Engineer: What surface of the target does the binder cover?

Analyst: One helix and the loops around it, on a NUDIX domain-containing protein from Burkholderiales. The helix presents both hydrophobic and charged side chains. All the structures here are computed, and every shift in binding is a prediction, with no measurement behind it.

Engineer: The target sequence is: MTRMQSVVDVHVLFLNDQNECLFIQRANTGHRDGQYSLVAGHLEPGESIEACAIRESMEEAGVTIAPGTLDFALVMRRDSEQNRISFFLSCRSWEGVLTNMEPHKCSGFVWAKLDYPPAPTVDYVANALERIREGVQLADFKP

The starting binder, a nanobody, is: EVQLVESGGGLVQAGGSLRLSCVASGINAKLDMMAWYRQPPGNERDWVATIYRDIINYADSVKGRFTVSRDNAKNTLYLQMNSLEPEDTATYYCWDVYHEIWGQGTLVTVSS

A model of the two together, with the target as the first chain:
Amino acid sequence: MTRMQSVVDVHVLFLNDQNECLFIQRANTGHRDGQYSLVAGHLEPGESIEACAIRESMEEAGVTIAPGTLDFALVMRRDSEQNRISFFLSCRSWEGVLTNMEPHKCSGFVWAKLDYPPAPTVDYVANALERIREGVQLADFKP
Amino acid sequence: EVQLVESGGGLVQAGGSLRLSCVASGINAKLDMMAWYRQPPGNERDWVATIYRDIINYADSVKGRFTVSRDNAKNTLYLQMNSLEPEDTATYYCWDVYHEIWGQGTLVTVSS
């Protein structure tokens, strides 16, 4: 009996005092380049969802998120080649200055409202933001 | 299970120096992403510094005075504290992000 395999990834919505979310623009990745997305990454073996969010935030944006300060926003199953389970967590408090730590894969950061994301935003990310604004906690996405 | 034990705290005069150690032990202990926090008497825990691979970030209040380093062969994280001030008085904790555990803390008291 073969069980279905999934790739788990974790996304971080940094939210400022003006309720804007941080978007990052993909560059030189070979996939969806030029589109905006979120700080995100794959869950590593043995790593918790919170720990992944904290690690990716340091790795991509150079900030420290204190334990226990992330809030749940959405879980989305992405019906794709890789069958992804995507966690979205929000963060209103962090230490340090948000800095593009991976300029070879990211051309820049921009703040934008959740209901008016930058154009173009990656399709599942745009859908996730819409679901979050609607108060949905569990979603399915088909490209 | 991973355990963290801090040591090196004590009483020191303002302007002095201390080096804190955080020893990690247990199955799968490693120091990939670690942080130092401190809790001044009667206050919340404050972030001091975070280390991940070759990236080290410091709180503004300690930048230039404190230095984080680690010795992976000894599974030990260090916090070198120079030019200590009375407001540095706190219990200092190390935190392992991956395993989500805190040490028990070591008290640093800086007298004027």

With each chain numbered sequentially, how do they meet?

Analyst: The binder's CDR1 and CDR2 lie over the target's helix at I54, R55, M58 and E59. CDR3 reaches the helix at A51 and I54, and the preceding loop from P45 to S48. The framework residues W47 and W102 rest on the target's loops, at T64 and E95 and at P67 respectively. This design is our first baseline.

Engineer: The first step makes two substitutions in the binder, M33V in CDR1 and Y98F in CDR3. What happens?

Analyst: Predicted affinity rises sharply, and the pair becomes the baseline. M33 lay against the target's I54, R55 and M58, while the shorter valine touches only R55. F98 keeps the tyrosine's packing on the target's G46 and E47 but lacks the hydroxyl that bonded to the P45 backbone. Those trimmed contacts don't explain the gain, and this step cannot divide the credit.

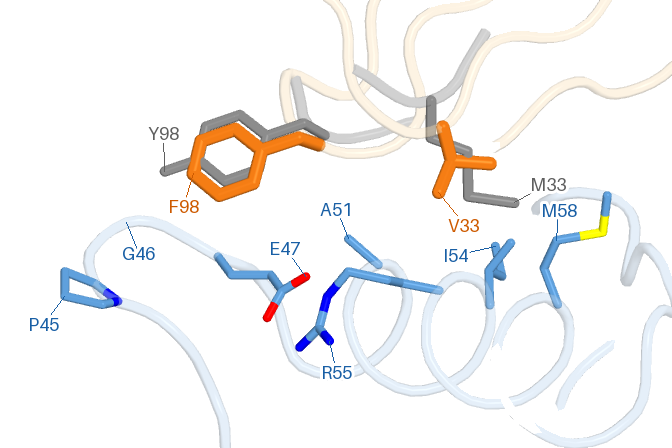
M33V and Y98F near the target's P45 to E47, I54, R55 and M58, with old side chains gray, new ones orange and target residues blue. Throughout, dashed lines are the polar contacts of just the one model drawn; some don't hold up in repeat predictions, and the text doesn't count them.

Engineer: What about I55M in CDR2 with F98R?

Analyst: The modelled interaction gets weaker. Methionine still touches the target's M101 but trades M58 for E59. R98 forms a salt bridge with the target's E44 and a hydrogen bond to the P45 backbone, yet loses the packing on G46 and brings positive charge near the target's R55. The binder's D32 also ends up near the like-charged E44. Either substitution could be responsible.

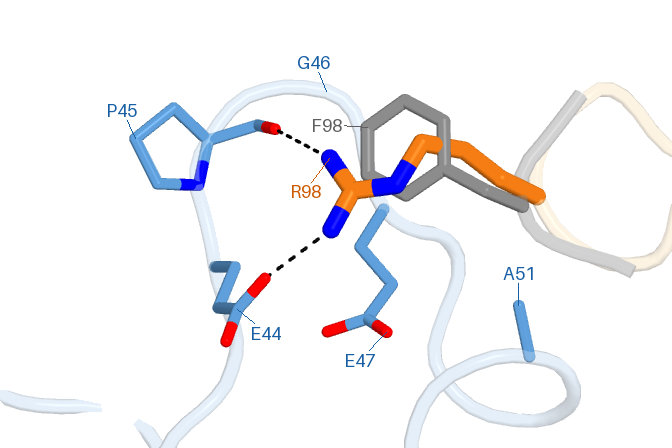
F98R beside the target's E44, P45, G46 and E47.

Engineer: And Y52H in CDR2 together with E100L in CDR3?

Analyst: That is a large predicted loss, with no reliable placement of the binder. In the baseline, Y52 lies against the target's R55 and E59, and E100 hydrogen-bonds to the target's S48, close to E50. Leucine would remove the charge clash with E50 but cannot make that bond, and histidine offers a smaller ring. I can't say which matters more.

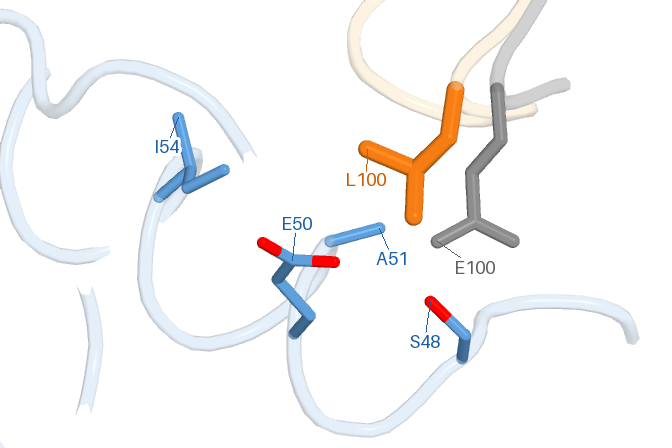
E100L with the target's S48, E50, A51 and I54.

Engineer: How does Y52A do alone?

Analyst: It is predicted to bind much more weakly. Alanine touches the target's M58 but reaches neither R55 nor E59. A tyrosine ring can lie along the hydrocarbon stems of those charged side chains, and that cover is probably what is missed.

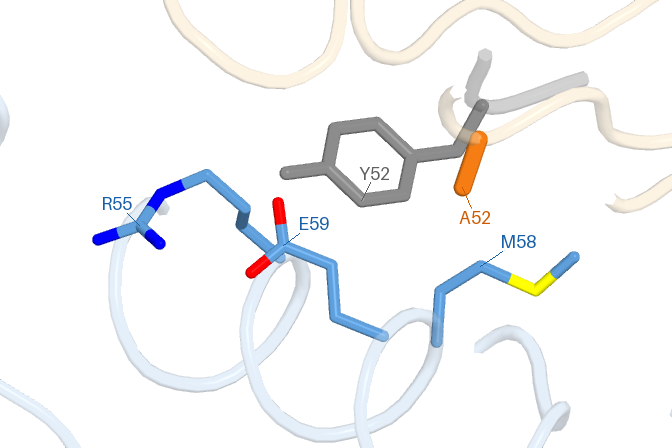
Y52A facing the target's R55, M58 and E59.

Engineer: Suppose we pair Y52F with R53D, also in CDR2.

Analyst: Predicted affinity falls. Phenylalanine packs on the target's M58 and E59 but no longer on R55. R53 only grazes E59 in this baseline, and aspartate makes no lasting contact. An acid seems a poor neighbour for E59, though the missing tyrosine hydroxyl could equally be the cause.

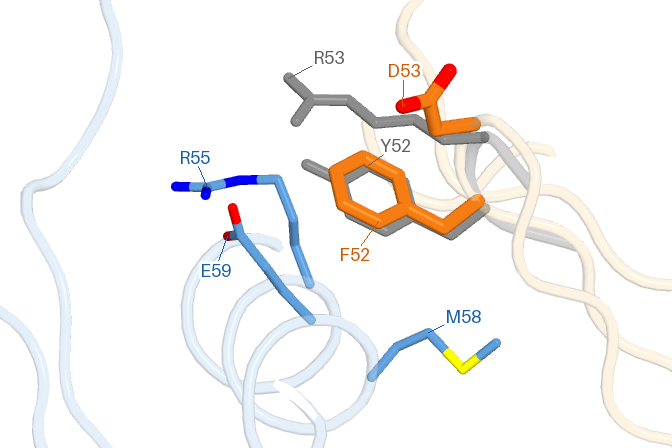
Y52F and R53D near the target's R55, M58 and E59.

Engineer: What comes of N57R in CDR2 with F98W?

Analyst: Predicted binding is essentially unchanged, so the baseline stays. Arginine keeps the asparagine's packing on the target's M58 and its hydrogen bond to the G62 backbone, adding bonds to the target's T99 and V97 backbone. Tryptophan spreads across the target's loop from E44 to E47. The added contacts bring no net benefit, although one substitution could be offsetting the other.

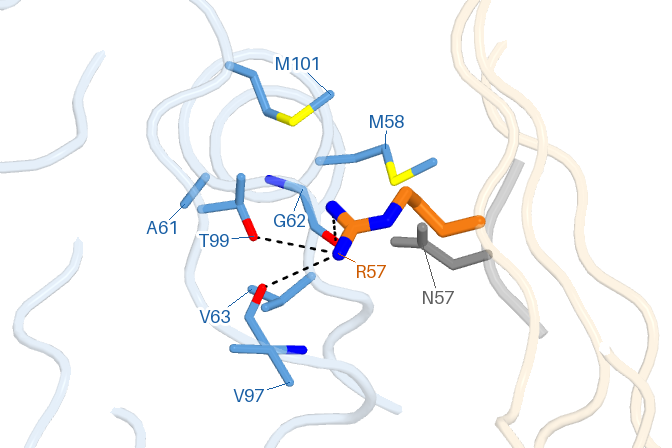
N57R among the target's M58, G62, V97, T99 and M101.

Engineer: What does F98R do by itself?

Analyst: It is expected to be a weaker binder. Arginine again pairs with the target's E44 and bonds to the P45 backbone, but the packing on G46 and E47 is gone. I infer that a flat ring on this loop is worth more than an exposed salt bridge, which must compete with water.

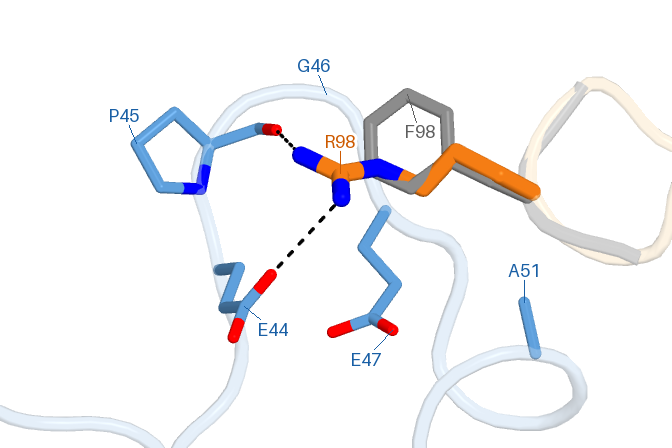
F98R alone, with the target's loop from E44 to E47.

Engineer: How about T50E in CDR2?

Analyst: The modelled interaction gets far weaker, and the binder finds no dependable pose. T50 packs on the target's M58 and hydrogen-bonds to T64. Glutamate is longer and charged, so it probably neither fits that space nor tolerates being shielded from water there.

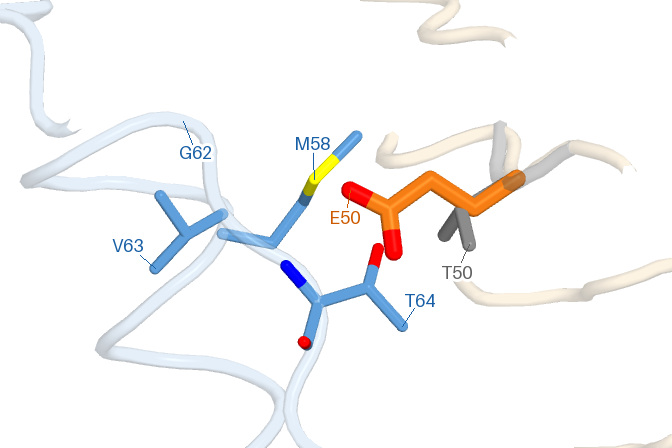
T50E, with the variant laid onto the earlier design's pose, near the target's M58, G62 and T64.

Engineer: Next come V97T and E100D, both in CDR3.

Analyst: Predicted affinity holds about level, and neither is kept. Threonine, shaped much like valine, stays on the target's I54 but loses A51. The shorter aspartate gives up the bond to the target's S48 and remains near E50, while the binder's L31 picks up contact with the target's E44. The S48 bond seems dispensable, at least in this combination.

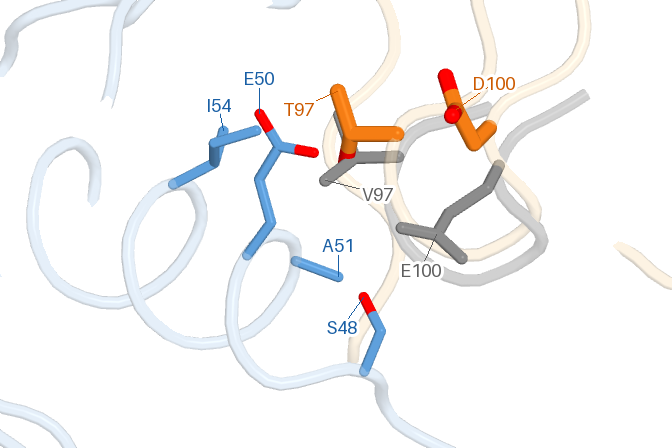
V97T and E100D beside the target's S48, E50, A51 and I54.

Engineer: And N57Q combined with F98W?

Analyst: A large predicted loss, with no trustworthy pose to show new contacts. The baseline has N57 on the target's M58 and G62, and F98 on G46 and E47. Since the same tryptophan was tolerated alongside R57, suspicion falls on glutamine, though it is not tested alone.

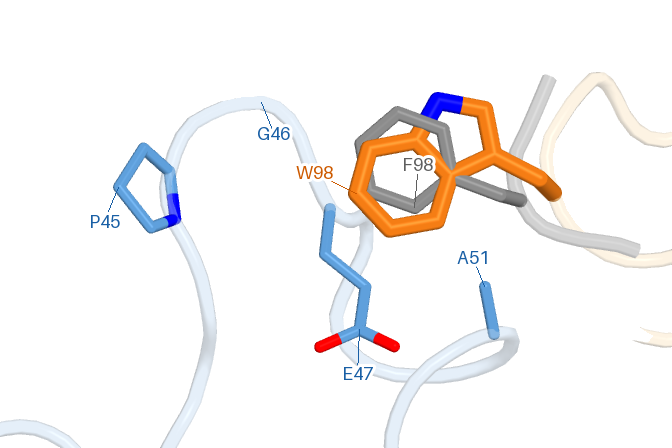
F98W with the target's P45, G46, E47 and A51.

Engineer: What does F98K give?

Analyst: A design expected to be a much weaker binder. Lysine touches only the target's G46, losing E47 without forming arginine's salt bridge to E44. That fits a preference for a broad aromatic face on this loop, acidic though the loop is.

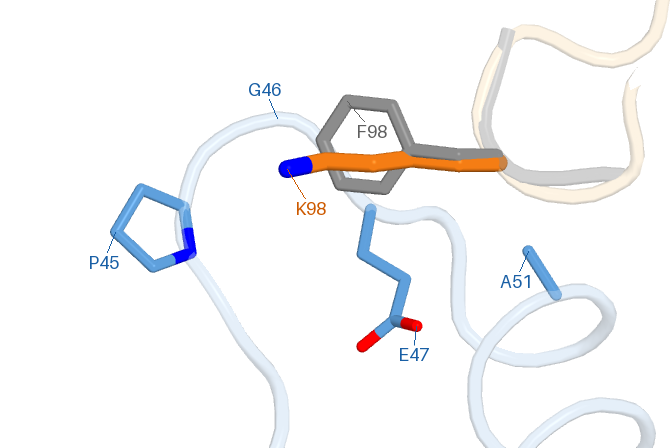
F98K next to the target's P45, G46 and E47.

Engineer: Back in CDR2, what about Y52V?

Analyst: Predicted affinity falls, though less than with alanine. Valine packs on the target's M58 and E59 but misses R55. The binder's R53 now forms a salt bridge with the target's E44, while also coming near the like-charged R55. Keeping hold of E59 may be what softens the loss.

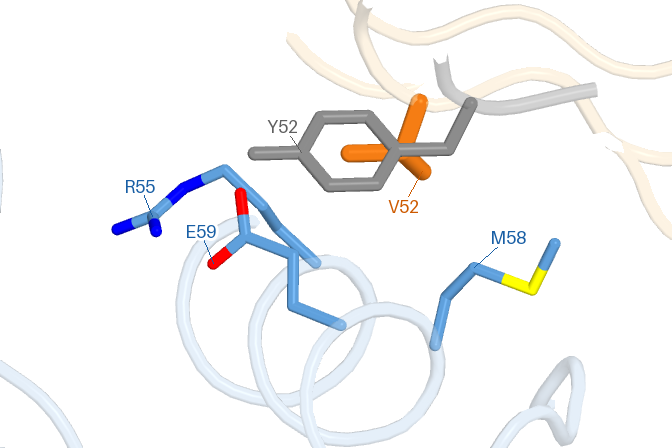
Y52V against the target's R55, M58 and E59.

Engineer: What is the effect of V97I?

Analyst: It is predicted to bind far more weakly. Isoleucine packs on the target's A51 and I54 just as valine does, so the contacts don't account for it. Perhaps the space against the helix is too tight for an extra carbon, which would agree with the valine-sized threonine being tolerated.

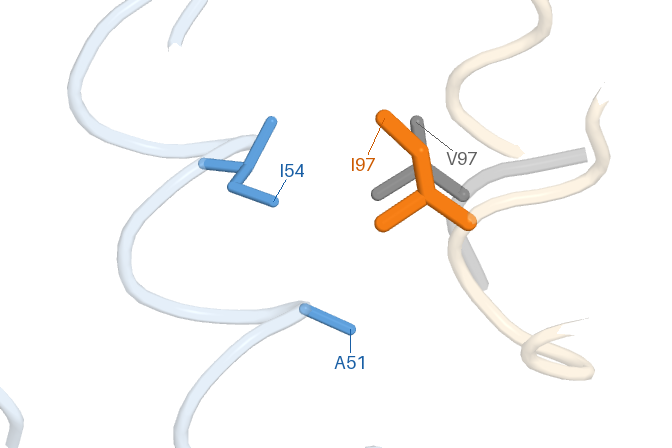
V97I at the target's A51 and I54.

Engineer: Now V33M together with F98R?

Analyst: The modelled interaction gets much weaker. Methionine touches the target's R55, as valine did, and R98 gives up the ring's packing for a salt bridge to E44, close to the like-charged R55. The binder's Y52 gains a hydrogen bond to the target's E59 but leaves R55, and its V97 leaves A51. The predicted loss exceeds that of F98R alone, suggesting that valine suits position 33 better, perhaps by letting its neighbours settle.

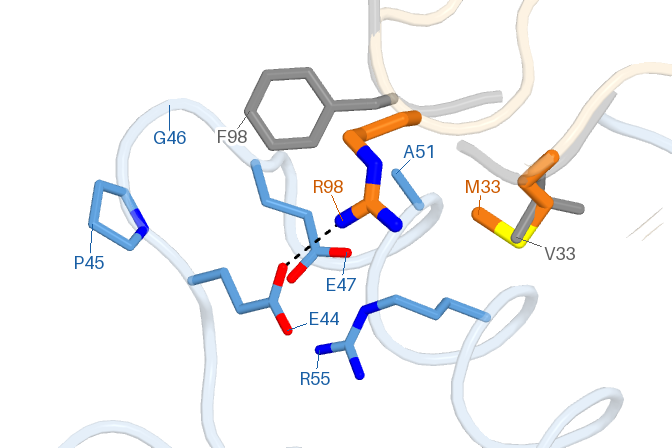
V33M and F98R with the target's E44 to E47, A51 and R55.

Engineer: How does L31G in CDR1 fare?

Analyst: It is a predicted gain, and it joins the baseline. Neither leucine nor glycine keeps steady contact with the target, so the interface offers no direct explanation. Glycine permits backbone angles that other residues resist, which might help CDR1 sit more comfortably.

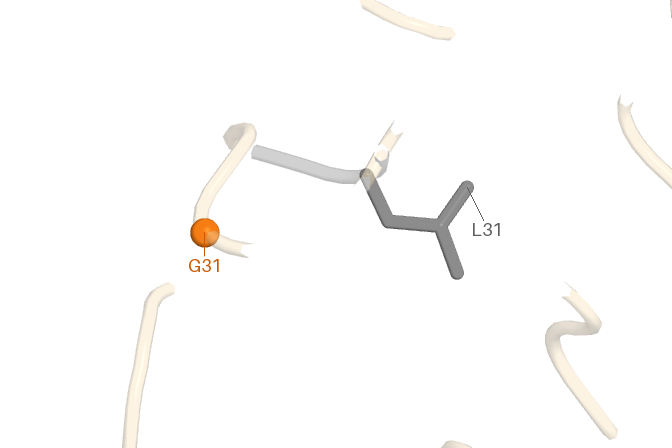
L31G, with the old binder laid onto the new pose and no target residue close enough to be drawn.

Engineer: From there, what do T50V and I55K do?

Analyst: Predicted affinity falls steeply, and the binder's position becomes uncertain. Valine matches threonine's shape but cannot hydrogen-bond to the target's T64. Lysine puts a charge where I55 lay against the target's M58 and M101. Both are plausible costs, and this pair cannot separate them.

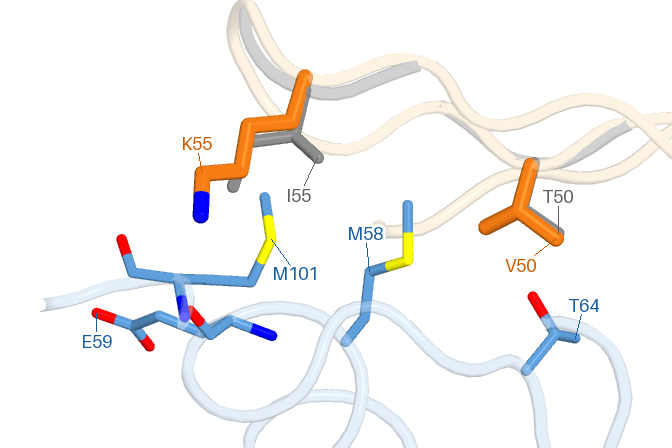
T50V and I55K, with the variant laid onto the earlier design's pose, near the target's M58, E59, T64 and M101.

Engineer: And Y52T?

Analyst: It is expected to be a far weaker binder. In the current baseline the tyrosine spans the target's R55, M58 and E59, whereas threonine reaches only M58. The binder's R53 also loses the salt bridge it makes here with E59. As with alanine, a short side chain seems to leave too much of the helix uncovered.

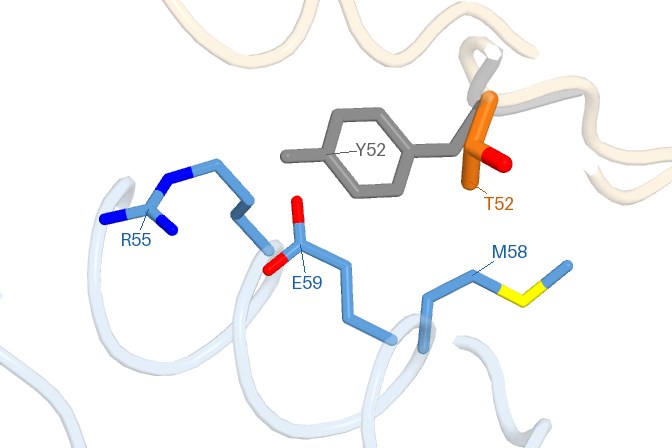
Y52T opposite the target's R55, M58 and E59.

Engineer: What happens with N57K?

Analyst: The modelled interaction gets stronger, and this becomes the baseline. Lysine gives up the hydrogen bond to the target's G62 backbone, but packs on M58, G62 and M101. No salt bridge appears, so its long hydrocarbon stem may be what helps. Reach alone is not a full explanation, since the designs with arginine or glutamine, both carrying F98W, showed no predicted gain.

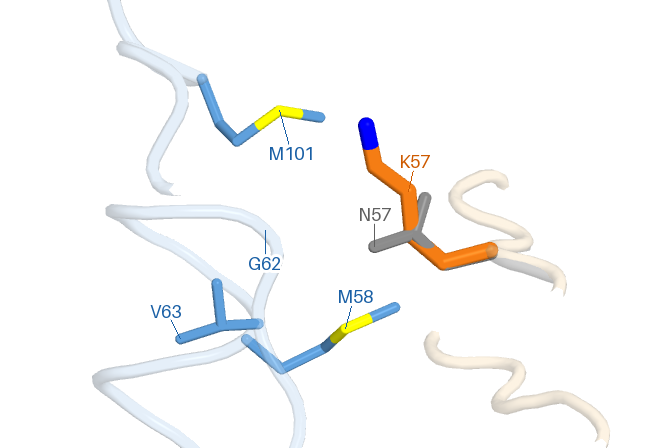
N57K among the target's M58, G62, V63 and M101.

Engineer: Which design comes out best overall?

Analyst: The one carrying L31G, M33V, N57K and Y98F. It has a confidently modelled interface and is predicted to bind much more tightly than the start.

Its sequence is: EVQLVESGGGLVQAGGSLRLSCVASGINAKGDVMAWYRQPPGNERDWVATIYRDIIKYADSVKGRFTVSRDNAKNTLYLQMNSLEPEDTATYYCWDVFHEIWGQGTLVTVSS

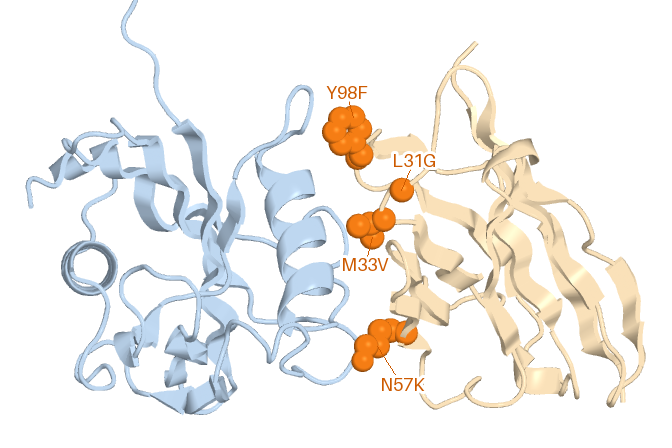
The whole final complex, with the target pale blue, the binder pale orange and the side chains that differ from the start as orange spheres.

Engineer: So what does this target want from a binder?

Analyst: The predictions favor close packing along its helix and flanking loops. On the binder, that means tyrosine at 52 across the target's R55, M58 and E59, with R53 beside E59. Around the target's M58, they favor threonine at 50 bonding to T64, and isoleucine at 55 and lysine at 57 reaching M101, though position 55 is never changed alone. Position 98 does best with an aromatic ring on the target's G46 and E47, and positions 33 and 97 with compact valines against the helix. Glycine is preferred at 31, away from direct contact. The binder's W47, W95 and W102 pack at the interface but go untested.

They disfavor small residues at 52, glutamate at 50, extra bulk at 97, and positive charge in place of the ring at 98. On this surface, an added salt bridge or hydrogen bond is no guarantee of a predicted gain, especially when it costs packing.